The binder, a nanobody, covered a surface of short strands and adjoining loops on a ChrR-like cupin domain-containing protein from a Chloroflexota bacterium. Leucines and prolines lay there among serines, asparagines and exposed backbone.

Target sequence: MQRVDAAFKRPDRIVTSRDEGMDDIRYRLRRENMPPGWDTWQLPVYLMSEATFFFLTSSAPGAILPSHEHKVAQFRMVLSGGLLYNGIELRSGDWIYIPPGAEYSLSASLNPGGCVHMYAY

Starting nanobody: QLQLVESGGGLVQAGGSLRLSCTASGSTYEMGWFRQGPGKEREFVAYINSNGDTTYYADSVKGRFTISRDNAKNTLYLQMNSLKSEDTAVYYCAAHYTYSGQEKLVWGKGTRVTVSS

Nothing was measured in a laboratory: all structures were predicted, and each outcome was judged from the computed interface. Residues are numbered sequentially along each chain, not by an antibody scheme. Each design was made from and compared with the current lead, initially the starting nanobody.

## Design 1: H96W

H96W ranked far lower. The binder's His96 had rested against target Leu84, whereas the tryptophan variant could not be placed reliably. The larger ring may have been too bulky for the site.

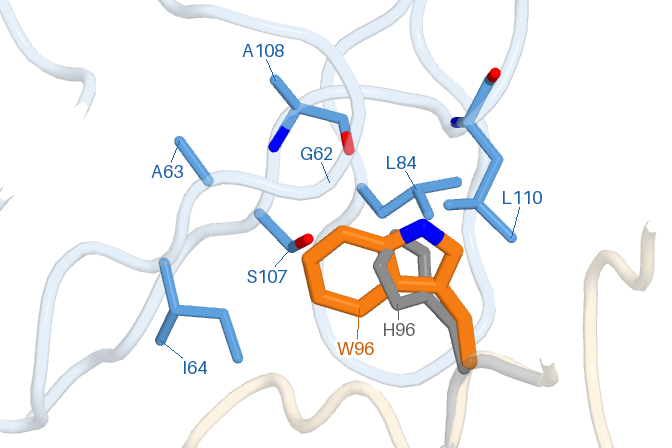
H96W laid onto the earlier pose, with the old side chain gray, the new one orange and target residues, including Leu84, Ser107 and Leu110, blue. The close-ups each come from a single predicted structure, whose polar contacts are dashed; a bond that most other predictions lack is treated as absent in the text.

## Design 2: L105E

The calculation strongly disfavored L105E. Binder Leu105 had touched target Gly62 and Leu110, and with glutamate no dependable complex emerged. Burying a charge against this nonpolar patch was probably costly.

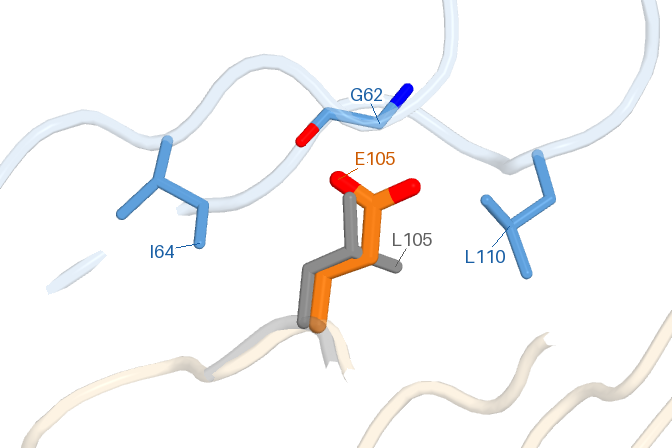
L105E beside target Gly62, Ile64 and Leu110.

## Design 3: E103W

E103W ranked far below the current lead. Binder Glu103 had lain against target Tyr85 and the strand from Ser105 to Ser107, hydrogen bonding to the Asn86 backbone and, through its own backbone, to Ser105. Tryptophan left the pose uncertain, presumably because its ring could not reproduce that polar fit.

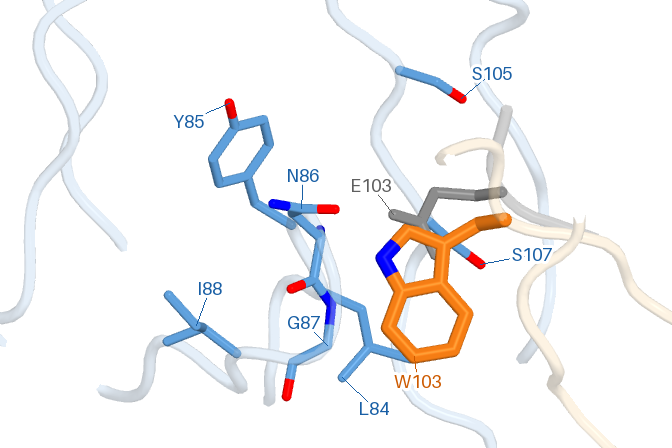
E103W near target Tyr85, Asn86, Ser105 and Ser107.

## Design 4: Y29F+A94M

Y29F+A94M was disfavored. Binder Tyr29 had covered target Asn86 and Gly87, while binder Ala94 only grazed target Leu110. The variant had no trustworthy pose. Methionine may have crowded the interface, but its effect was not isolated.

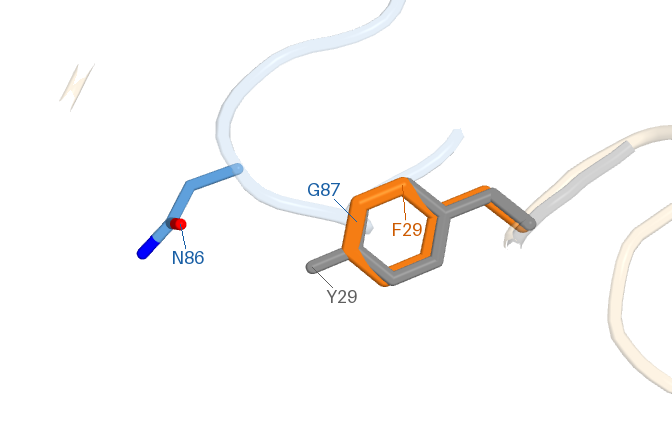
Y29F beside target Asn86 and Gly87.

## Design 5: Y29F+L105I

Y29F+L105I ranked about level with the current lead and was not kept. Binder Phe29 retained the contacts with target Asn86 and Gly87, suggesting that the hydroxyl mattered little. Binder Ile105 added target Ile64 to Gly62 and Leu110, while binder Phe34 lost touch with Leu110.

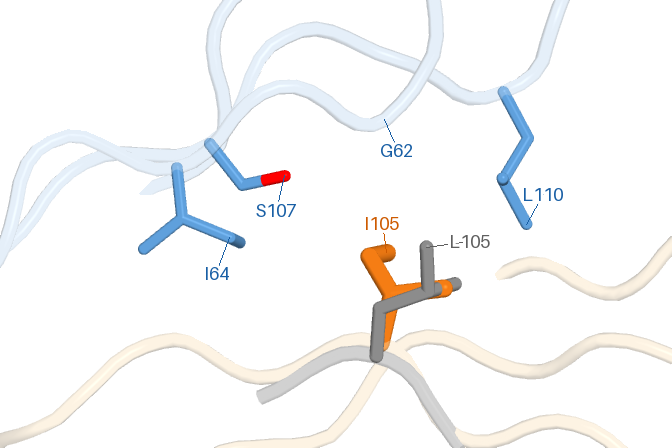
L105I among target Gly62, Ile64, Ser107 and Leu110.

## Design 6: Y29F+E103D

With Y29F+E103D, the nanobody ranked lower. Its placement became doubtful, so the earlier contacts around target Asn86 could not be followed. Aspartate keeps glutamate's charge but is a carbon shorter and may have fallen short of the target backbone, although the paired change leaves this unproven.

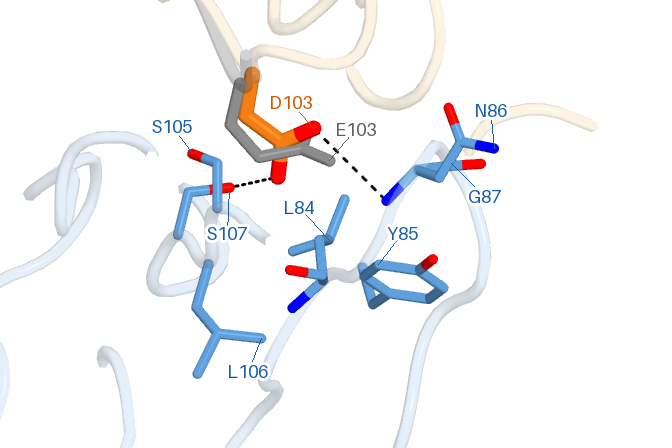
E103D near target Tyr85, Asn86 and Ser105.

## Design 7: T54S+L105V

T54S+L105V was favored by the calculation and became the current lead. Binder residue 54 only brushed target Arg91 before and after. Binder Val105 kept leucine's contacts with target Gly62 and Leu110, and binder Phe34 lost its contact with Leu110. The contacts did not explain the gain, and neither substitution could be credited alone.

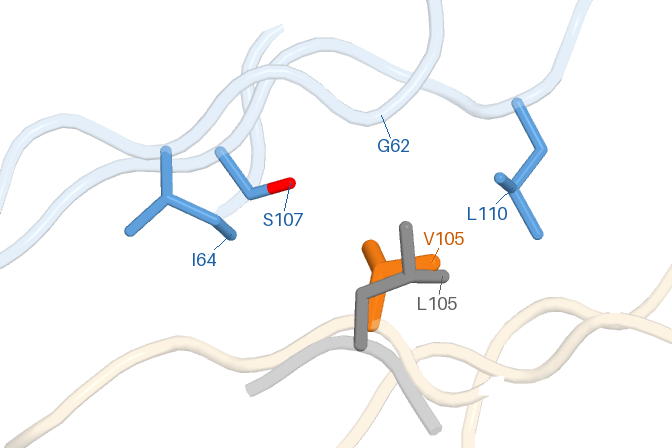
L105V facing target Gly62, Ile64 and Leu110.

## Design 8: E103R+K104E

E103R+K104E ranked far lower. Binder Lys104 had scarcely reached target Ile64, whereas binder Glu103 had been closely engaged around target Asn86 and Ser105. Reversing both charges left no reliable pose. Losing Glu103 seems the likelier cause, though the pair did not separate the effects.

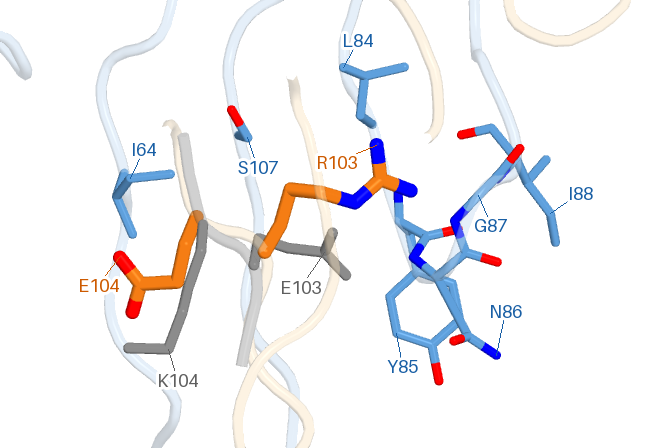
E103R+K104E laid onto the earlier pose near target Ile64, Tyr85 and Asn86.

## Design 9: H96D+E103D

H96D+E103D was heavily disfavored. The original side chains had met target Leu84, Tyr85 and the strand around Ser107, but the variant settled into no convincing arrangement. A new charge beside Leu84 and a shorter reach from binder position 103 could both have contributed.

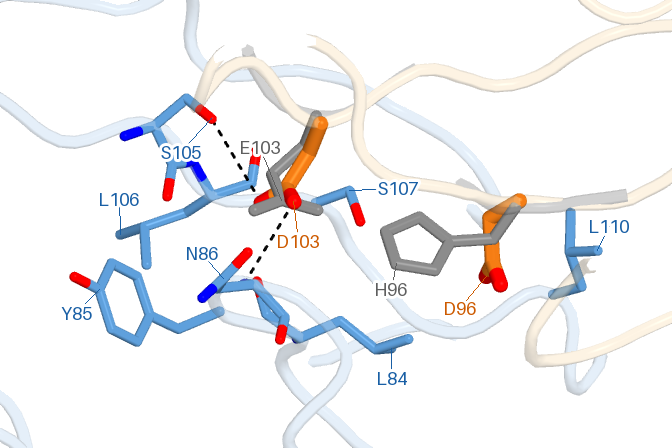
H96D+E103D with target Leu84, Asn86, Ser107 and Leu110.

## Design 10: V105G

V105G fell far below the current lead. Binder Val105 had covered target Gly62 and Leu110, and without its side chain the complex was poorly defined. Together with L105E, this suggested a need for nonpolar bulk here, although glycine may also have loosened the backbone.

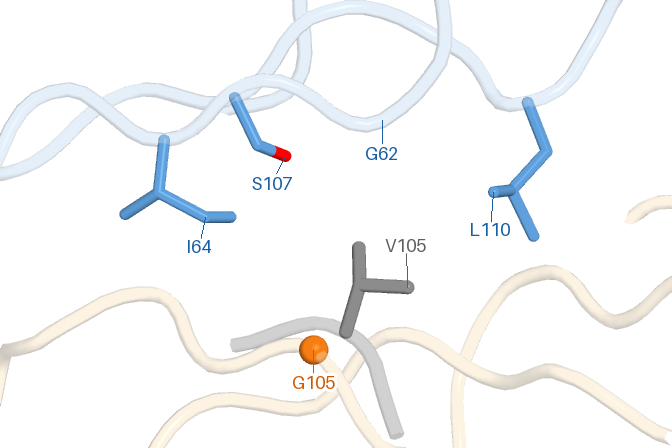
V105G opposite target Gly62, Ile64 and Leu110.

## Design 11: E30T+G101E

The calculation disfavored E30T+G101E. Binder Glu30 had touched target Leu84 and hydrogen bonded to Ser109 and the Leu110 backbone, despite lying near the like-charged target Glu89. Thr30 merely skimmed Leu84 and Glu89, and binder residue 101 stayed peripheral. Elsewhere, binder Phe34 and His96 gained contacts while Tyr47, Thr98 and Val105 lost some. Either substitution could have caused the decline.

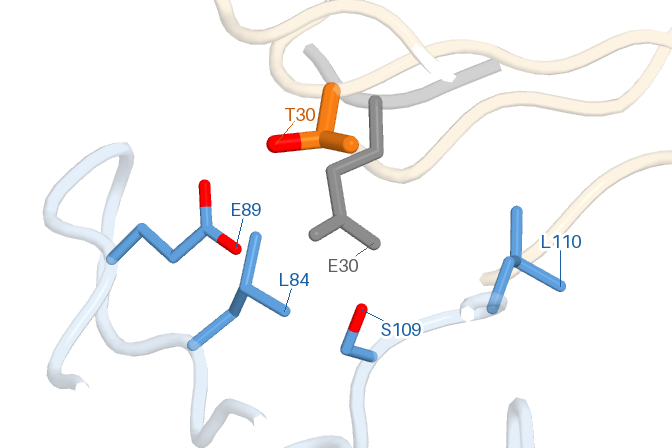
E30T near target Leu84, Glu89, Ser109 and Leu110.

## Design 12: Y56N

Y56N ranked higher and was carried forward with T54S+L105V. Binder Tyr56 had leaned on target Asn111 and Pro112. Asparagine gave up the proline contact but stayed against Asn111 and formed a hydrogen bond to it. A small amide apparently suited this polar loop residue better than an aromatic ring did.

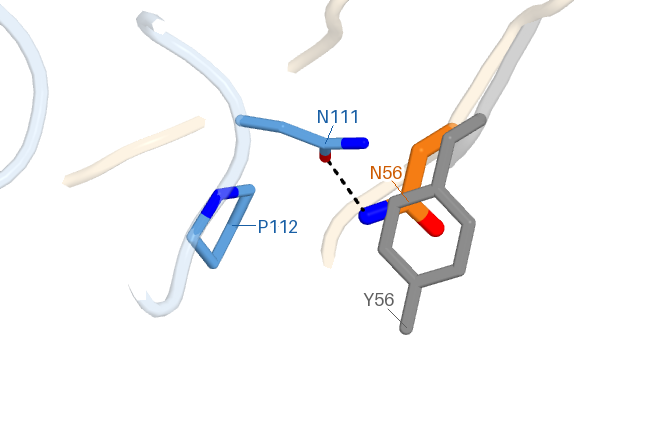
Y56N beside target Asn111 and Pro112.

## Design 13: H96F+E103D

H96F+E103D ranked much lower. Binder Phe96 reached beyond target Leu84 to Gly62, Ile64, Ser107 and Leu110. Binder Asp103 hydrogen bonded to target Ser107 but lacked glutamate's bonds to Asn86 and Ser105. Binder Thr98 and Val105 also parted from target Asn86 and Leu110, respectively. The broader aromatic contact seemingly could not offset these losses.

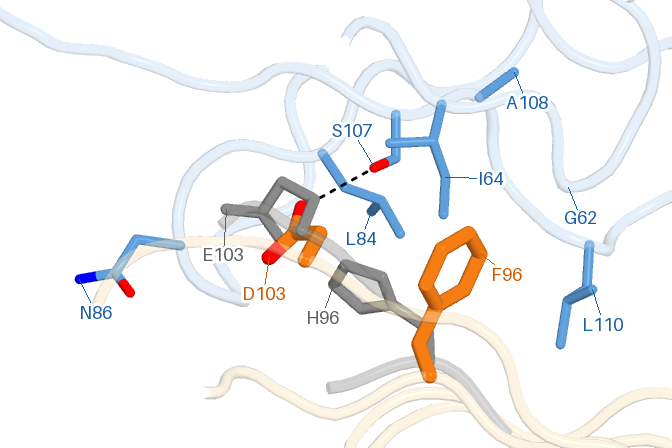
H96F+E103D among target Ile64, Leu84, Asn86, Ser107 and Leu110.

## Design 14: E30P

E30P was favored and joined the current lead. Proline kept the contact with target Leu84 and removed the charge near Glu89, at the price of glutamate's hydrogen bonds. Binder Tyr47 now bonded to target Ser109, and binder His96 to target Ser107. Binder Phe34 regained target Leu110, while binder Thr98 left target Asn86.

Relief of repulsion may have helped, but E30T+G101E had also removed that charge and ranked lower. Proline's packing or rigidity may therefore have mattered too.

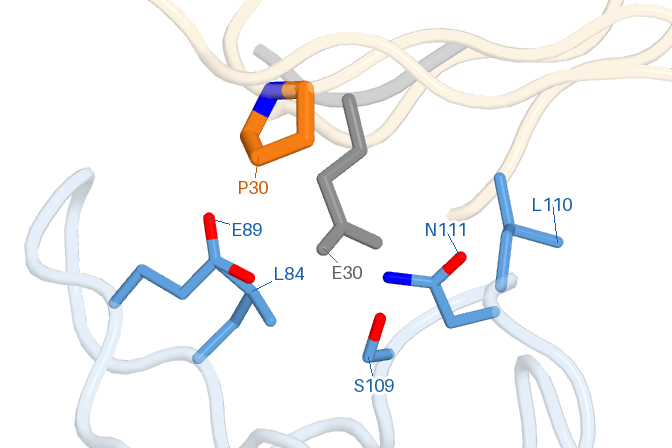
E30P with target Leu84, Glu89 and Ser109.

## Design 15: E103S

E103S was strongly disfavored. No credible pose replaced the one in which binder Glu103 had bridged target Asn86 and the Ser105 strand. Serine is polar but was probably too short, consistent with the designs containing aspartate here.

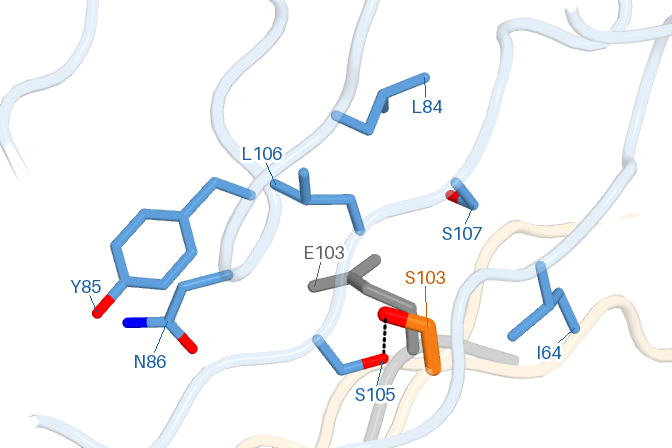
E103S near target Tyr85, Asn86, Ser105 and Ser107.

## Design 16: Q102L

Q102L ranked lower. Binder Gln102 had lain against target Pro66 and hydrogen bonded to Ser105 and the Ser67 backbone. Leucine, whose side chain cannot form such bonds, simply touched Ser67. Added contacts from binder Thr98 to target Asn86 and binder Glu103 to target Leu84 apparently did not compensate.

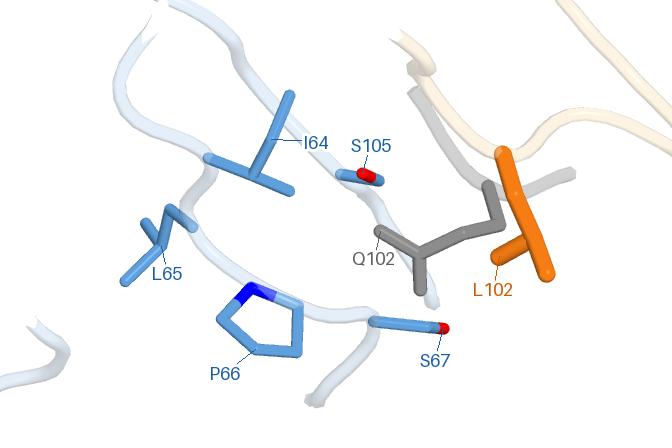
Q102L beside target Pro66, Ser67 and Ser105.

## Design 17: H96T

The calculation disfavored H96T. In the current lead, binder His96 nestled among target Leu84, Ser109 and Leu110, hydrogen bonding to Ser107 and the Leu110 backbone. Threonine kept only the leucine contacts. Binder Tyr47 also lost its bond to target Ser109, and binder Val105 its contact with Leu110, suggesting that histidine helped organize its neighbors.

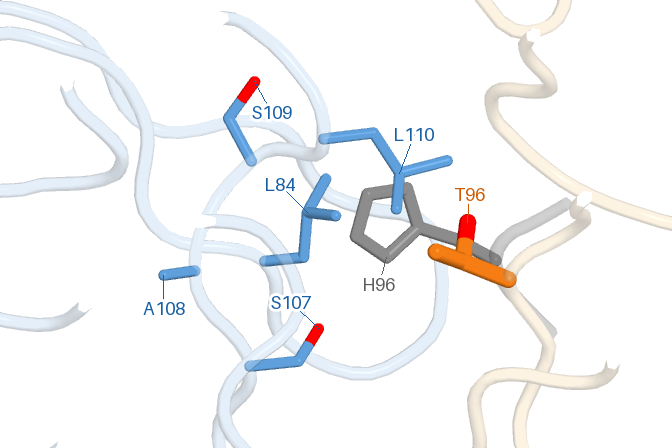
H96T among target Leu84, Ser107, Ser109 and Leu110.

## Design 18: H96V

H96V ranked far lower. Valine likewise touched target Leu84 and Leu110 without histidine's hydrogen bonds. Binder Tyr47 again lost its bond to target Ser109, and binder Phe34 separated from Leu110. Lacking threonine's hydroxyl, valine may have suited this partly polar site even less, though the contacts did not establish why the drop was larger.

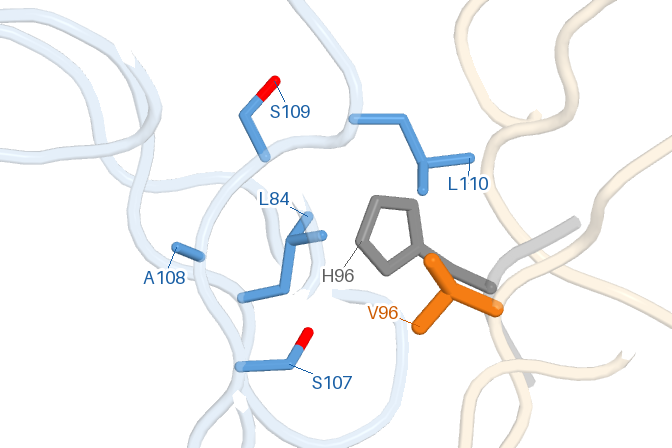
H96V facing target Leu84, Ser107, Ser109 and Leu110.

## The resulting nanobody

The best overall was design 14, carrying E30P+T54S+Y56N+L105V. It ranked far higher than the starting nanobody, and its interface was predicted with moderate confidence.

Final sequence: QLQLVESGGGLVQAGGSLRLSCTASGSTYPMGWFRQGPGKEREFVAYINSNGDSTNYADSVKGRFTISRDNAKNTLYLQMNSLKSEDTAVYYCAAHYTYSGQEKVVWGKGTRVTVSS

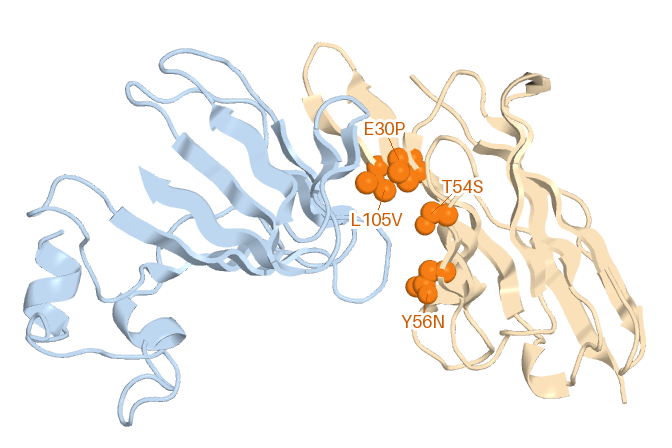
The whole final complex, with the target pale blue, the binder pale orange and the side chains that differ from the start as orange spheres.

The predictions favored a binder that combined precise hydrogen bonds with compact nonpolar packing. Binder Glu103 supplied the reach to the target's Asn86 backbone, His96 offered a polar ring between target Leu84, Ser107 and Leu110, and Gln102 presented an amide to target Ser67 and Ser105. Around them, the preferred binder residues were proline at 30 against target Leu84, asparagine at 56 beside target Asn111, and an aliphatic side chain such as valine at 105 against target Gly62 and Leu110. Binder Tyr29, Phe34, Phe44 and Tyr47 added aromatic contacts, though the last three were never varied.

The calculation argued against charge or a missing side chain at binder position 105, leucine in place of the amide at 102, and every replacement tried for His96 or Glu103, whether larger or smaller.